Client: The target is inosine-5'-monophosphate dehydrogenase from Euryarchaeota, possibly a single domain of it.
Target sequence: MPLRETTRGPRVLDIMDRKVIAIREDEEIRAAAQKLLKGETNHLPVINTTGQLVGIVTTYDISKAVVSPGKASLVRDIMKKKVITTMPEEAVDVAVRKLEQYNISALPVVDGEKRVIGMLTAMNLGKLFGRWLK
Starting antibody, heavy and light variable domains: VH: QVQLQESGPGLVKPSQTLSLSCTVSGGSVDDSDARWSWIRQYPGKGLEWIGYIQDEVITNYNPSLKSRITISQHTSENQFSLKLNSVTVADTAVYYCARVHLSDYSPEAFDIWGQGTMVTVSS VL: QSVLTQPPSASGSPGQSVTISCTGTSSDVWKMKYVSWYQHHPGKAPKLIISEATKRASGVPDRFSGSKSGNTASLTVSGLQAEDEAEYYCSSFDKSLRTVFGGGTKLTVL

Modelled complex:
């Protein structure tokens, strides 16, 4: 049985989406919706003025705000503030366990200063799993 | 055919702010697939990465310079810029703007470079 | 201090092959497949030669090739020509995806 060397899985860096889009927390919800549509993505990292991750907003969050009777107008009003993340050197199987454990479909990839440098999505993982099933 | 061209002063006094612009032609600075980068080279020395901006709001800076750097995107002028505060003689260098294009290629490959602009910091 | 170590100089005669190394730390093995190489003639912009350790950039002759093994990437210039005399830089990145350049290698064609 081969030891470890041939069974090392890919790192998050190897499959993550480096074409990252983001939005500042003080922007309007409409701007977030426009970015999600133009980026053809369902998840948008939210950053503060120093570029640090402070939240995540989804198409579902925006839809929920539209139909709610509240007066939310800014991204910070609707974003999820507790964000589960990963890092570029983390093994993909660890990242997959995070997705399963927290029942989520995307992970912002951050560095040690919480700056967003990538996104790991179901599409990235789907491509990897497709190779394995064959 | 995307092309990059640096512009700015060739001479800056110590303690002042160095301001450089990079004009993008043949393409749009508002390309979210691009990291718009600054790199410099000291006289007789190697290359030093300064930082980049991506998607107007995502920045990443060299830790040794980060307190002095601002990189900004100016979509209406199809430009991006570098400001470096509180310069000293040690900031004398040729400054290049460069692009990393993130489609299916390496994220750290600078596929397009400007011709460079010499900046001298002298009292 | 540079994270990537290159020999400060290399040389070869016309028609020969020269290999320039770019060595990271032992913890850099997983990143070496993302090394890029640049050619820099004095007074001109650097030019991308190799990306992803082995992929030649558009318009770069086949005599330029890249490889990697462990924590070392290598650029080989075969069929050496006078115009290959230049500085060569490798690049990689740190854990925050910040670019790190090697110190550079001055290639002399004898």
């Amino acid at each position: 049985m081969p030891l470890r060397e041939t069974t090392r899985g890919p790192r998050v860096l190897d499959i993550m989406d480096r074409k990252v889009i983001a939005i500042r927390e003080d922007e309007e919800i409409r701007a977030a919706a426009q970015k999600l549509l133009k980026g053809e993505t369902n998840h948008l990292p939210v950053i503060n003025t120093t570029g640090q991750l402070v939240g995540i907003v989804t198409t579902y969050d925006i839809s929920k705000a539209v139909v709610s009777p509240g007066k939310a107008s800014l991204v910070r009003d609707i974003m999820k503030k507790k964000v589960i993340t990963t890092m570029p050197e983390e093994a993909v199987d660890v990242a997959v366990r995070k997705l399963e454990q927290y029942n989520i479909s995307a992970l912002p990839v951050v560095d040690g200063e919480k700056r967003v440098i990538g996104m790991l999505t179901a599409m990235n993982l789907g491509k990897l799993f497709g190779r394995w099933l064959k | 055919q995307v092309q990059l061209q640096e512009s700015g002063p060739g001479l800056v006094k110590p303690s002042q702010t160095l301001s450089l612009s990079c004009t993008v032609s043949g393409g749009s600075v508002d390309d979210s697939d691009a990291r718009w980068s600054w790199i410099r080279q000291y006289p007789g020395k190697g290359l030093e990465w300064i930082g980049y901006i991506q998607d107007e709001v995502i920045t990443n800076y060299n830790p040794s310079l980060k307190s002095r750097i601002t990189i900004s995107q100016h979509t209406s002028e199809n430009q991006f810029s570098l400001k470096l505060n509180s310069v000293t003689v040690a900031d004398t260098a040729v400054y290049y703007c460069a692009r990393v294009h993130l489609s299916d290629y390496s994220p750290e490959a600078f596929d397009i470079w400007g011709q460079g602009t010499m900046v001298t910091v002298s009292s | 201090q540079s994270v990537l170590t290159q020999p400060p100089s290399a040389s070869g005669s016309p028609g020969q092959s020269v290999t320039i190394s770019c060595t990271g730390t032992s913890s850099d093995v997983w990143k070496m497949k993302y090394v890029s190489w640049y050619q820099h003639h004095p007074g001109k912009a650097p030019k991308l030669i190799i990306s992803e350790a082995t992929k030649r950039a558009s318009g770069v002759p086949d005599r330029f090739s890249g490889s990697k093994s462990g924590n070392t990437a290598s650029l080989t210039v075969s069929g050496l020509q006078a115009e290959d005399e230049a500085e060569y830089y490798c690049s990689s990145f740190d854990k925050s995806l910040r670019t790190v350049f090697g110190g550079g290698t001055k290639l002399t064609v004898l």
Every structure and binding effect we discuss is computed, not measured, and residues are numbered sequentially along each chain. First mutation: does light S96L help or hurt?

Consultant: Hurts, and the predicted loss is large. S96 sits in CDR-L3, where its side chain hydrogen-bonds to the target's D111 and rests against it. The model gives no reliable pose for L96, so its new contacts can't be read. A likely reason is that leucine's side chain can't hydrogen-bond and offers only an oily surface to an acid. The starting antibody remains the running best.

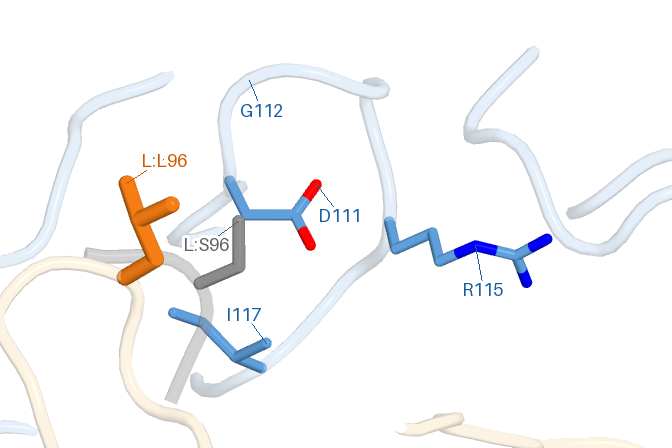
Light S96L, with the old side chain in gray, the new one in orange and the target's D111, G112, R115 and I117 in blue. In every panel, a dashed line is a polar contact in that particular model; some don't hold up in repeat predictions, and the text doesn't count them.

Client: Before I put heavy R35N/light Y34A on the order sheet, tell me: does it hurt binding to the target?

Consultant: No, it's predicted to be essentially neutral. Heavy R35, in CDR-H1, only grazes the target's R18 and I117, and N35 makes no steady contact. Light Y34, in CDR-L1, packs against L13 and hydrogen-bonds to D14; A34 loses both. Elsewhere, light L97 gains M16, while heavy L102 loses its packing on R18 and light S96 its hydrogen bond to D111. The contacts lost outnumber those gained, so they don't explain the level result. The running best stays put.

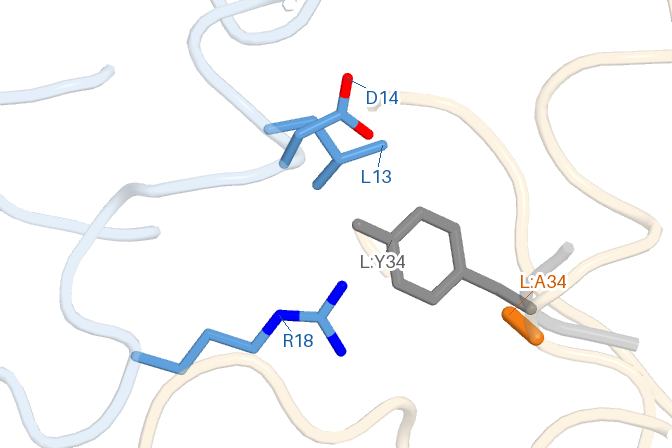
Light Y34A beside the target's L13, D14 and R18.

Client: How would you describe the impact of heavy P107V/light L97W on binding?

Consultant: Negative, most likely, and strongly so. In the running best, heavy P107 in CDR-H3 lies against the target's R18, and light L97 in CDR-L3 packs on L13 and I117. The variant has no trustworthy pose, so neither new side chain can be placed. Tryptophan's bulk may be too much for the space leucine fills, but the two mutations came together and the blame can't be divided. The running best is unchanged.

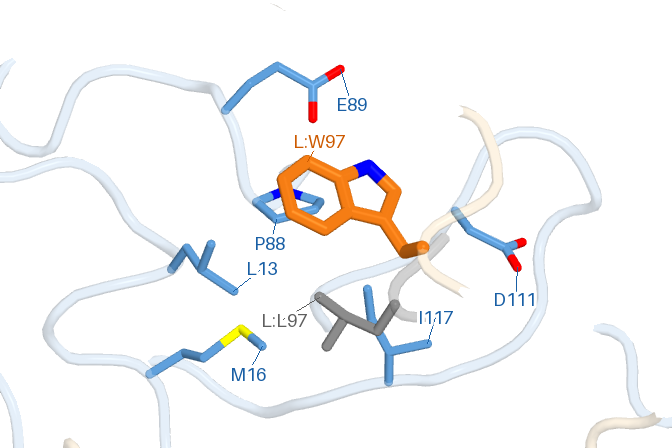
Light L97W beside the target's L13, M16, P88, E89, D111 and I117.

Client: Would the heavy V57I variant hurt the binder's grip on the target?

Consultant: No, it's predicted to improve it. V57, in CDR-H2, packs on the target's A22, R24 and I47; I57 packs on I23, R24 and I47. The extra carbon probably suits this largely greasy patch. The gain comes despite losses nearby: heavy D55 gives up its packing on I21 and its hydrogen bond to the backbone of A22, and heavy I58 lets go of I21. V57I is carried forward as the running best.

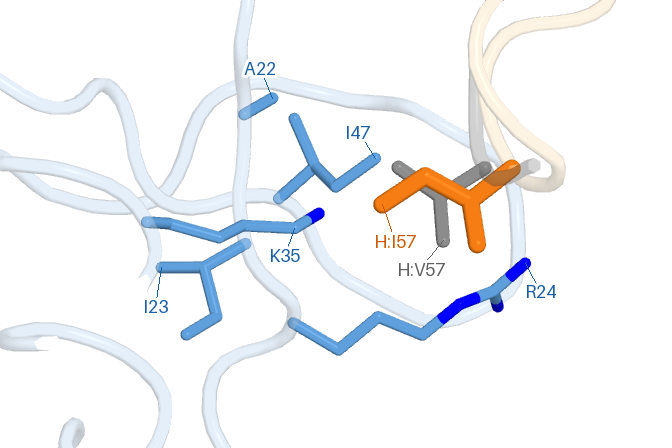
Heavy V57I beside the target's A22, I23, R24, K35 and I47.

Client: Suppose someone swapped in heavy L102Q. Would that be an upgrade for binding?

Consultant: No, more of a wash, by prediction. L102, in CDR-H3, packs on the target's R18 and K19. Q102 keeps R18 and drops K19, while heavy D55 regains its packing on I21. Glutamine is polar but still long enough to lie along an arginine, which may be why little changes. The mutation isn't adopted.

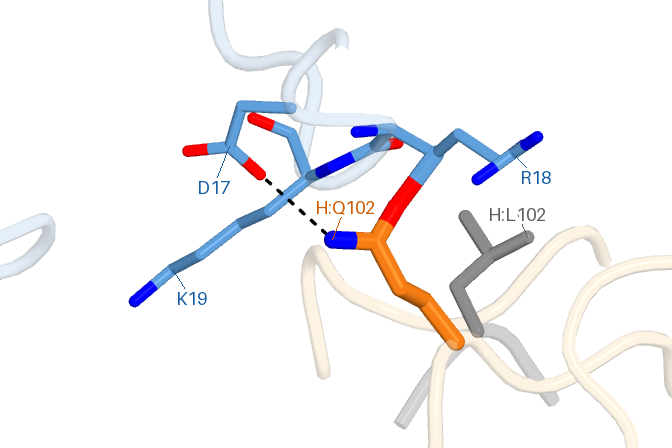
Heavy L102Q beside the target's D17, R18 and K19.

Client: What does heavy S32L do to binding?

Consultant: It strengthens binding, according to the predictions. S32, in CDR-H1, has no steady contact with the target. L32 packs on K19, I21 and K38, probably because its larger, greasy side chain can cover I21 and the carbon chains of the lysines. In CDR-H2, D55 also recovers its packing on I21 and its hydrogen bond to the backbone of A22, and I58 returns to I21. S32L joins V57I in the running best.

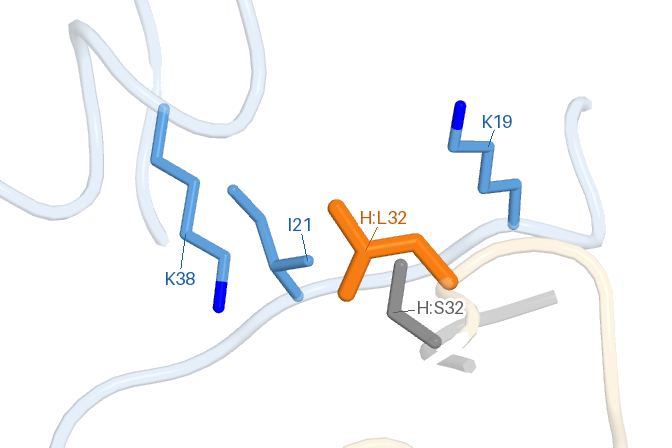
Heavy S32L beside the target's K19, I21 and K38.

Client: Next is light S96T/L97F. Does it help or hurt?

Consultant: Hurts, with a large predicted loss. T96 still packs on the target's D111 but no longer hydrogen-bonds to it. At the neighboring position, L97 packs on I117, whereas F97 packs on M16 instead. A new salt bridge between heavy D30 and K38 doesn't make up for this. Phenylalanine's size may be part of the problem, though the pair leaves that open. The running best stands.

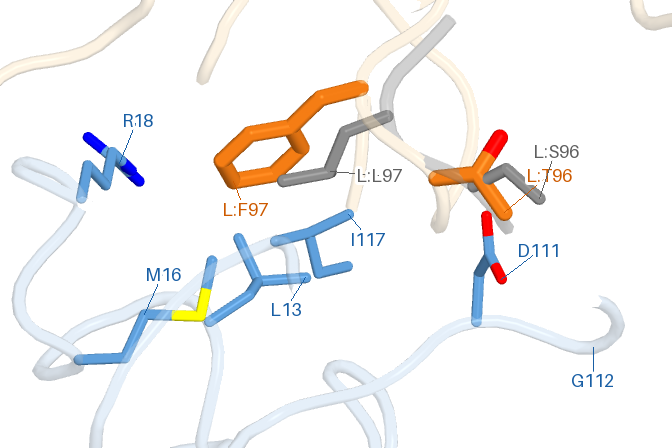
Light S96T and L97F beside the target's L13, M16, R18, D111, G112 and I117.

Client: Before I put heavy L32D on the order sheet, tell me: does it hurt binding to the target?

Consultant: Yes, binding is predicted to suffer. D32 forms a salt bridge with the target's K19 and packs on it, but leucine's contacts with I21 and K38 disappear. Heavy Q54 also loses its hydrogen bond to the backbone of R18, and heavy D55 loses both I21 and the backbone of A22. It seems that one matched charge doesn't repay the lost greasy contact. L32 stays in the running best.

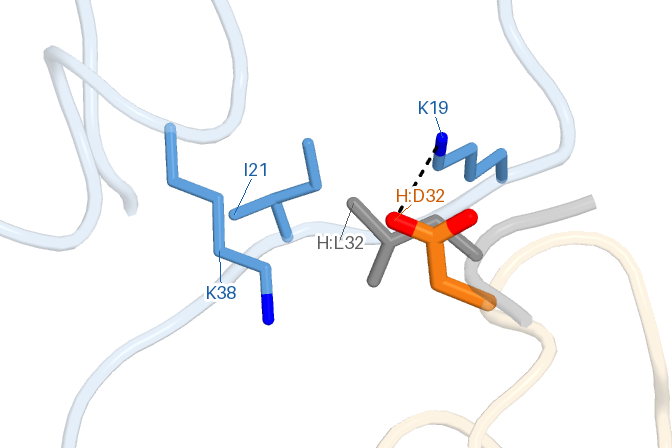
Heavy L32D beside the target's K19, I21 and K38.

Client: How would you describe the impact of light Y34L on binding?

Consultant: Negative, most likely. Y34 packs on the target's L13 and hydrogen-bonds to D14; L34 merely grazes L13 and R18. On the heavy chain, L32 and D55 lose their packing on I21, and Q54 its hydrogen bond to the backbone of R18. Leucine can't replace tyrosine's hydrogen bond, but neither could alanine in the earlier neutral pair, so that loss alone doesn't account for the result. The running best keeps Y34.

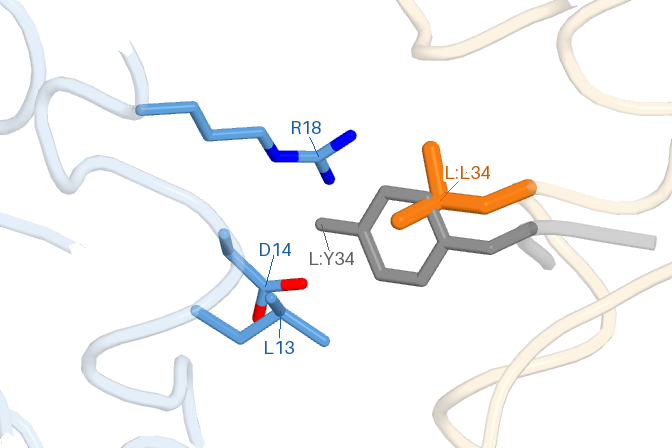
Light Y34L beside the target's L13, D14 and R18.

Client: Would the heavy L102Y/Y105N variant hurt the binder's grip on the target?

Consultant: No, binding should hold steady in the predictions. Both positions are in CDR-H3. Y102 keeps the packing on the target's R18 but gives up K19, as Q102 did. Y105 only brushes R18, and N105 has no steady contact, so that swap has little to lose. The running best doesn't change.

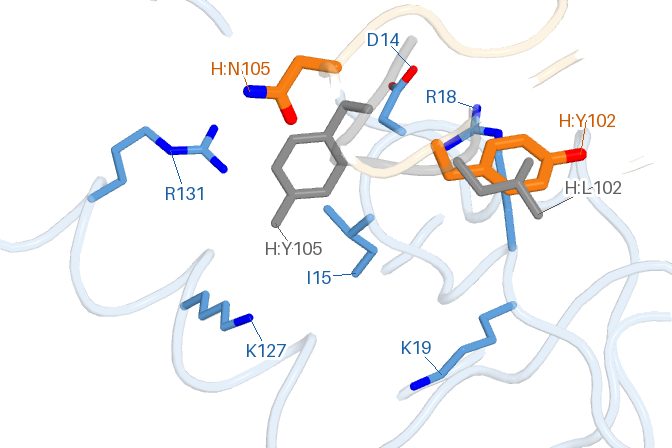
Heavy L102Y and Y105N beside the target's D14, I15, R18, K19, K127 and R131.

Client: Suppose someone swapped in light W30G. Would that be an upgrade for binding?

Consultant: No, more of a wash, as modelled. W30, in CDR-L1, packs on the target's L13 and E89, while G30 scarcely reaches L13. Heavy L32 and D55 also lose I21, and D55 loses the backbone of A22. In return, heavy D104 forms a salt bridge with K127, and the backbone of heavy S106 hydrogen-bonds to R18. Those gains may offset the losses. W30 stays in the running best.

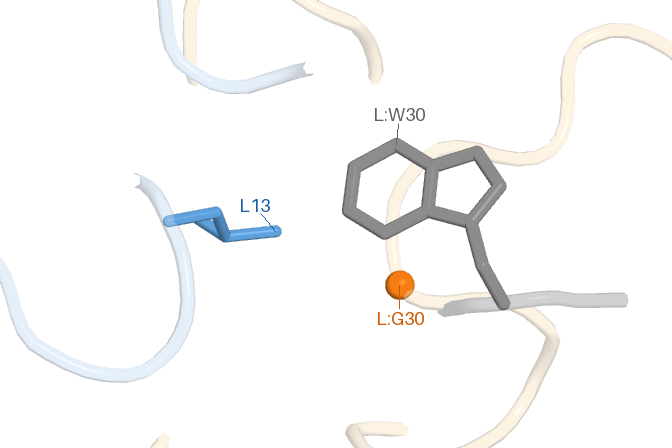
Light W30G beside the target's L13, with the old binder laid onto the new pose.

Client: What does heavy Q54E/I57V do to binding?

Consultant: It weakens binding, and the predicted drop is large. Both residues are in CDR-H2. Q54's side chain hydrogen-bonds to the backbone of the target's R18 and V20, and I57 packs on A22, I23, R24 and I47. No dependable pose emerges for the variant. Returning to valine undoes a mutation that helped earlier, which may contribute, but the share due to Q54E is unknown. The running best is retained.

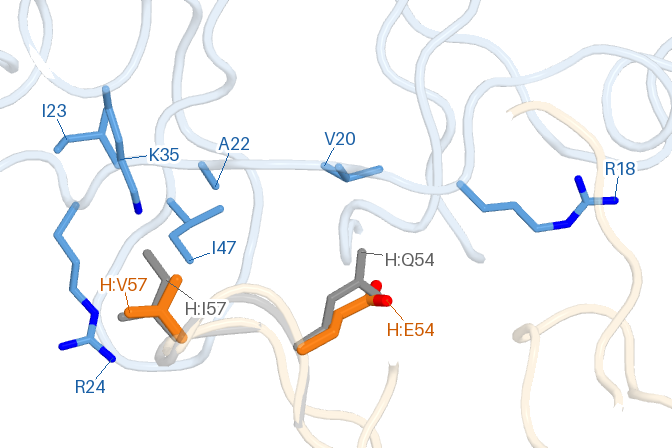
Heavy Q54E and I57V laid onto the earlier design's pose, beside the target's R18, V20, A22, I23, R24, K35 and I47.

Client: Does heavy D55N/P107A help or hurt?

Consultant: Helps, by prediction. D55 packs on the target's I21, hydrogen-bonds to the backbone of A22 and forms a salt bridge with K35. N55 has just a hydrogen bond to the backbone of V20. A107 loses proline's packing on R18, and heavy I58 loses I21, while heavy Y105 gains packing on R131. These contacts don't clearly explain the gain, and the pair doesn't show which mutation matters. Both are carried forward in the running best.

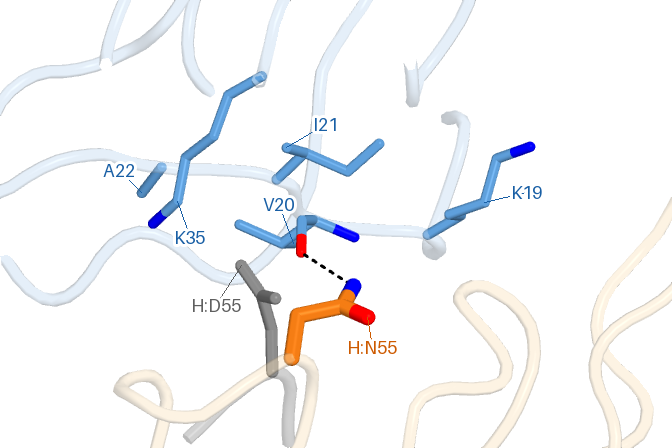
Heavy D55N beside the target's K19, V20, I21, A22 and K35.

Client: Before I put heavy I57E on the order sheet, tell me: does it hurt binding to the target?

Consultant: Yes, binding suffers in the predictions. E57 forms salt bridges with the target's R24 and K35, and heavy D30 gains one with K38. But isoleucine's packing on A22, I23 and I47 is gone, and E57 sits near the like-charged E27. The likely reason is that a charged side chain is a poor match for this greasy patch. I57 stays in the running best.

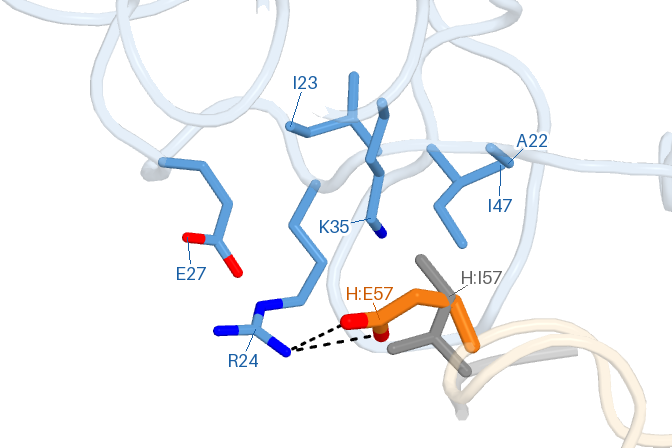
Heavy I57E beside the target's A22, I23, R24, E27, K35 and I47.

Client: How would you describe the impact of light F93V on binding?

Consultant: Negligible, most likely. F93, in CDR-L3, packs on the target's L13, and the smaller V93 makes no steady contact. Light Y34 picks up a hydrogen bond to R18, which may compensate. The running best keeps F93.

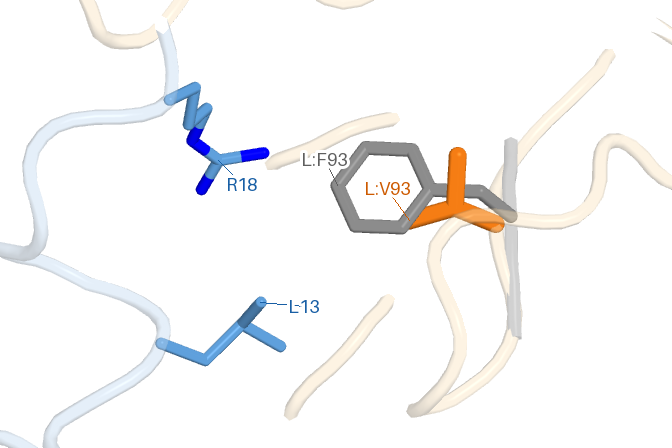
Light F93V beside the target's L13 and R18.

Client: Would the heavy Q54I/light L97V variant hurt the binder's grip on the target?

Consultant: Yes, it's predicted to weaken binding severely. I54 can't replace Q54's side-chain hydrogen bond to the backbone of the target's R18, and packs on D14 instead. V97 touches L13, M16, P88 and I117, and its backbone hydrogen-bonds to R18. The whole pose shifts, so contacts can't be compared one for one, and the pair hides which mutation costs more. The running best holds.

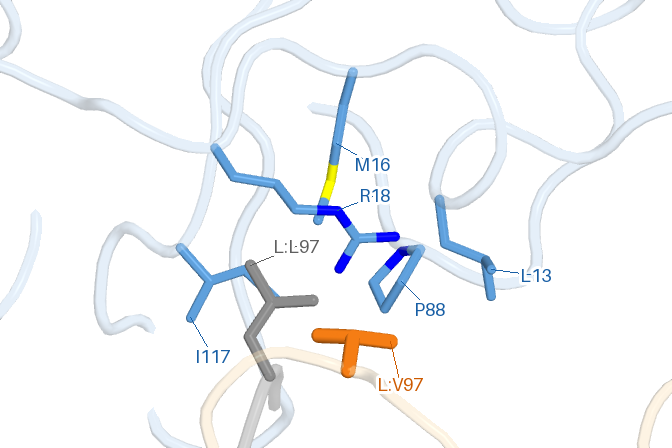
Light L97V beside the target's L13, M16, R18, P88 and I117.

Client: Suppose someone swapped in heavy R35K/D104E. Would that be an upgrade for binding?

Consultant: Yes, a predicted upgrade. Both mutations keep the charge. R35 grazes the target's R18 and I117, and K35 grazes only R18. In CDR-H3, D104 lightly touches R131, while E104 has no steady contact. The one clear gain is heavy Q54 packing on V20, which is too little to explain the result or to credit either mutation. Both enter the running best.

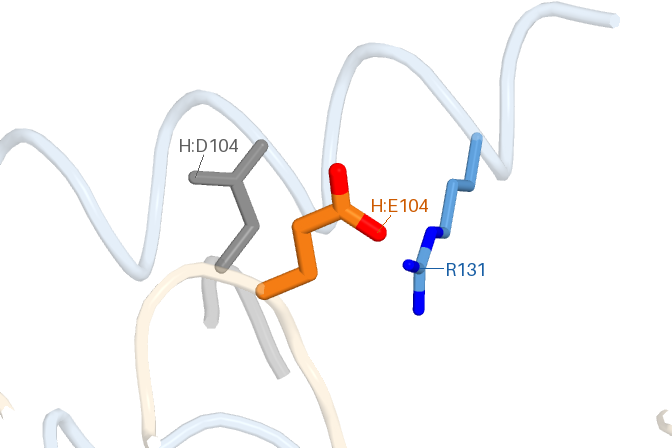
Heavy D104E beside the target's R131.

Client: Which design ends up best overall?

Consultant: This last one, with heavy S32L, R35K, D55N, V57I, D104E and P107A. It's predicted to bind far better than the starting antibody.
Final antibody, heavy and light variable domains: VH: QVQLQESGPGLVKPSQTLSLSCTVSGGSVDDLDAKWSWIRQYPGKGLEWIGYIQNEIITNYNPSLKSRITISQHTSENQFSLKLNSVTVADTAVYYCARVHLSEYSAEAFDIWGQGTMVTVSS VL: QSVLTQPPSASGSPGQSVTISCTGTSSDVWKMKYVSWYQHHPGKAPKLIISEATKRASGVPDRFSGSKSGNTASLTVSGLQAEDEAEYYCSSFDKSLRTVFGGGTKLTVL

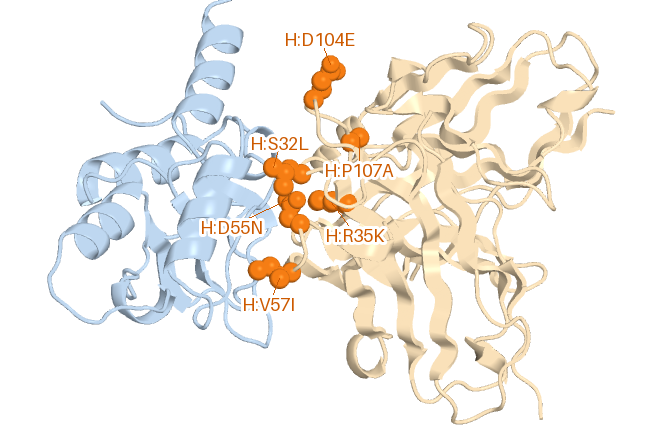
The whole final complex, with the target in pale blue, the binder in pale orange and the side chains that differ from the start as orange spheres.

Client: So what does this target want from a binder?

Consultant: The predictions favor greasy side chains at two heavy-chain positions. At 57, isoleucine suits A22, I23 and I47 better than valine or glutamate. At 32, leucine beats both serine and aspartate. At either site, avoid trading that packing for a charge, even one that finds a salt bridge.

Client: And where does it want polarity?

Consultant: Light 96 favors a small hydroxyl side chain that hydrogen-bonds to D111: leucine fails there alone, and threonine fails alongside L97F. Keep heavy Q54 for its hydrogen bonds to the target's backbone, though its replacements were only tried in pairs. Light Y34 is worth keeping over leucine, but the neutral pair containing alanine leaves its role uncertain.

Client: What about the rest?

Consultant: Leave light L97 alone, since tryptophan, phenylalanine and valine all appear in variants with large predicted losses, though never by themselves. Heavy 102, light 30 and light 93 look tolerant, so they're reasonable places to vary for other reasons. Treat D55N/P107A and R35K/D104E as pairs until each mutation is tested singly.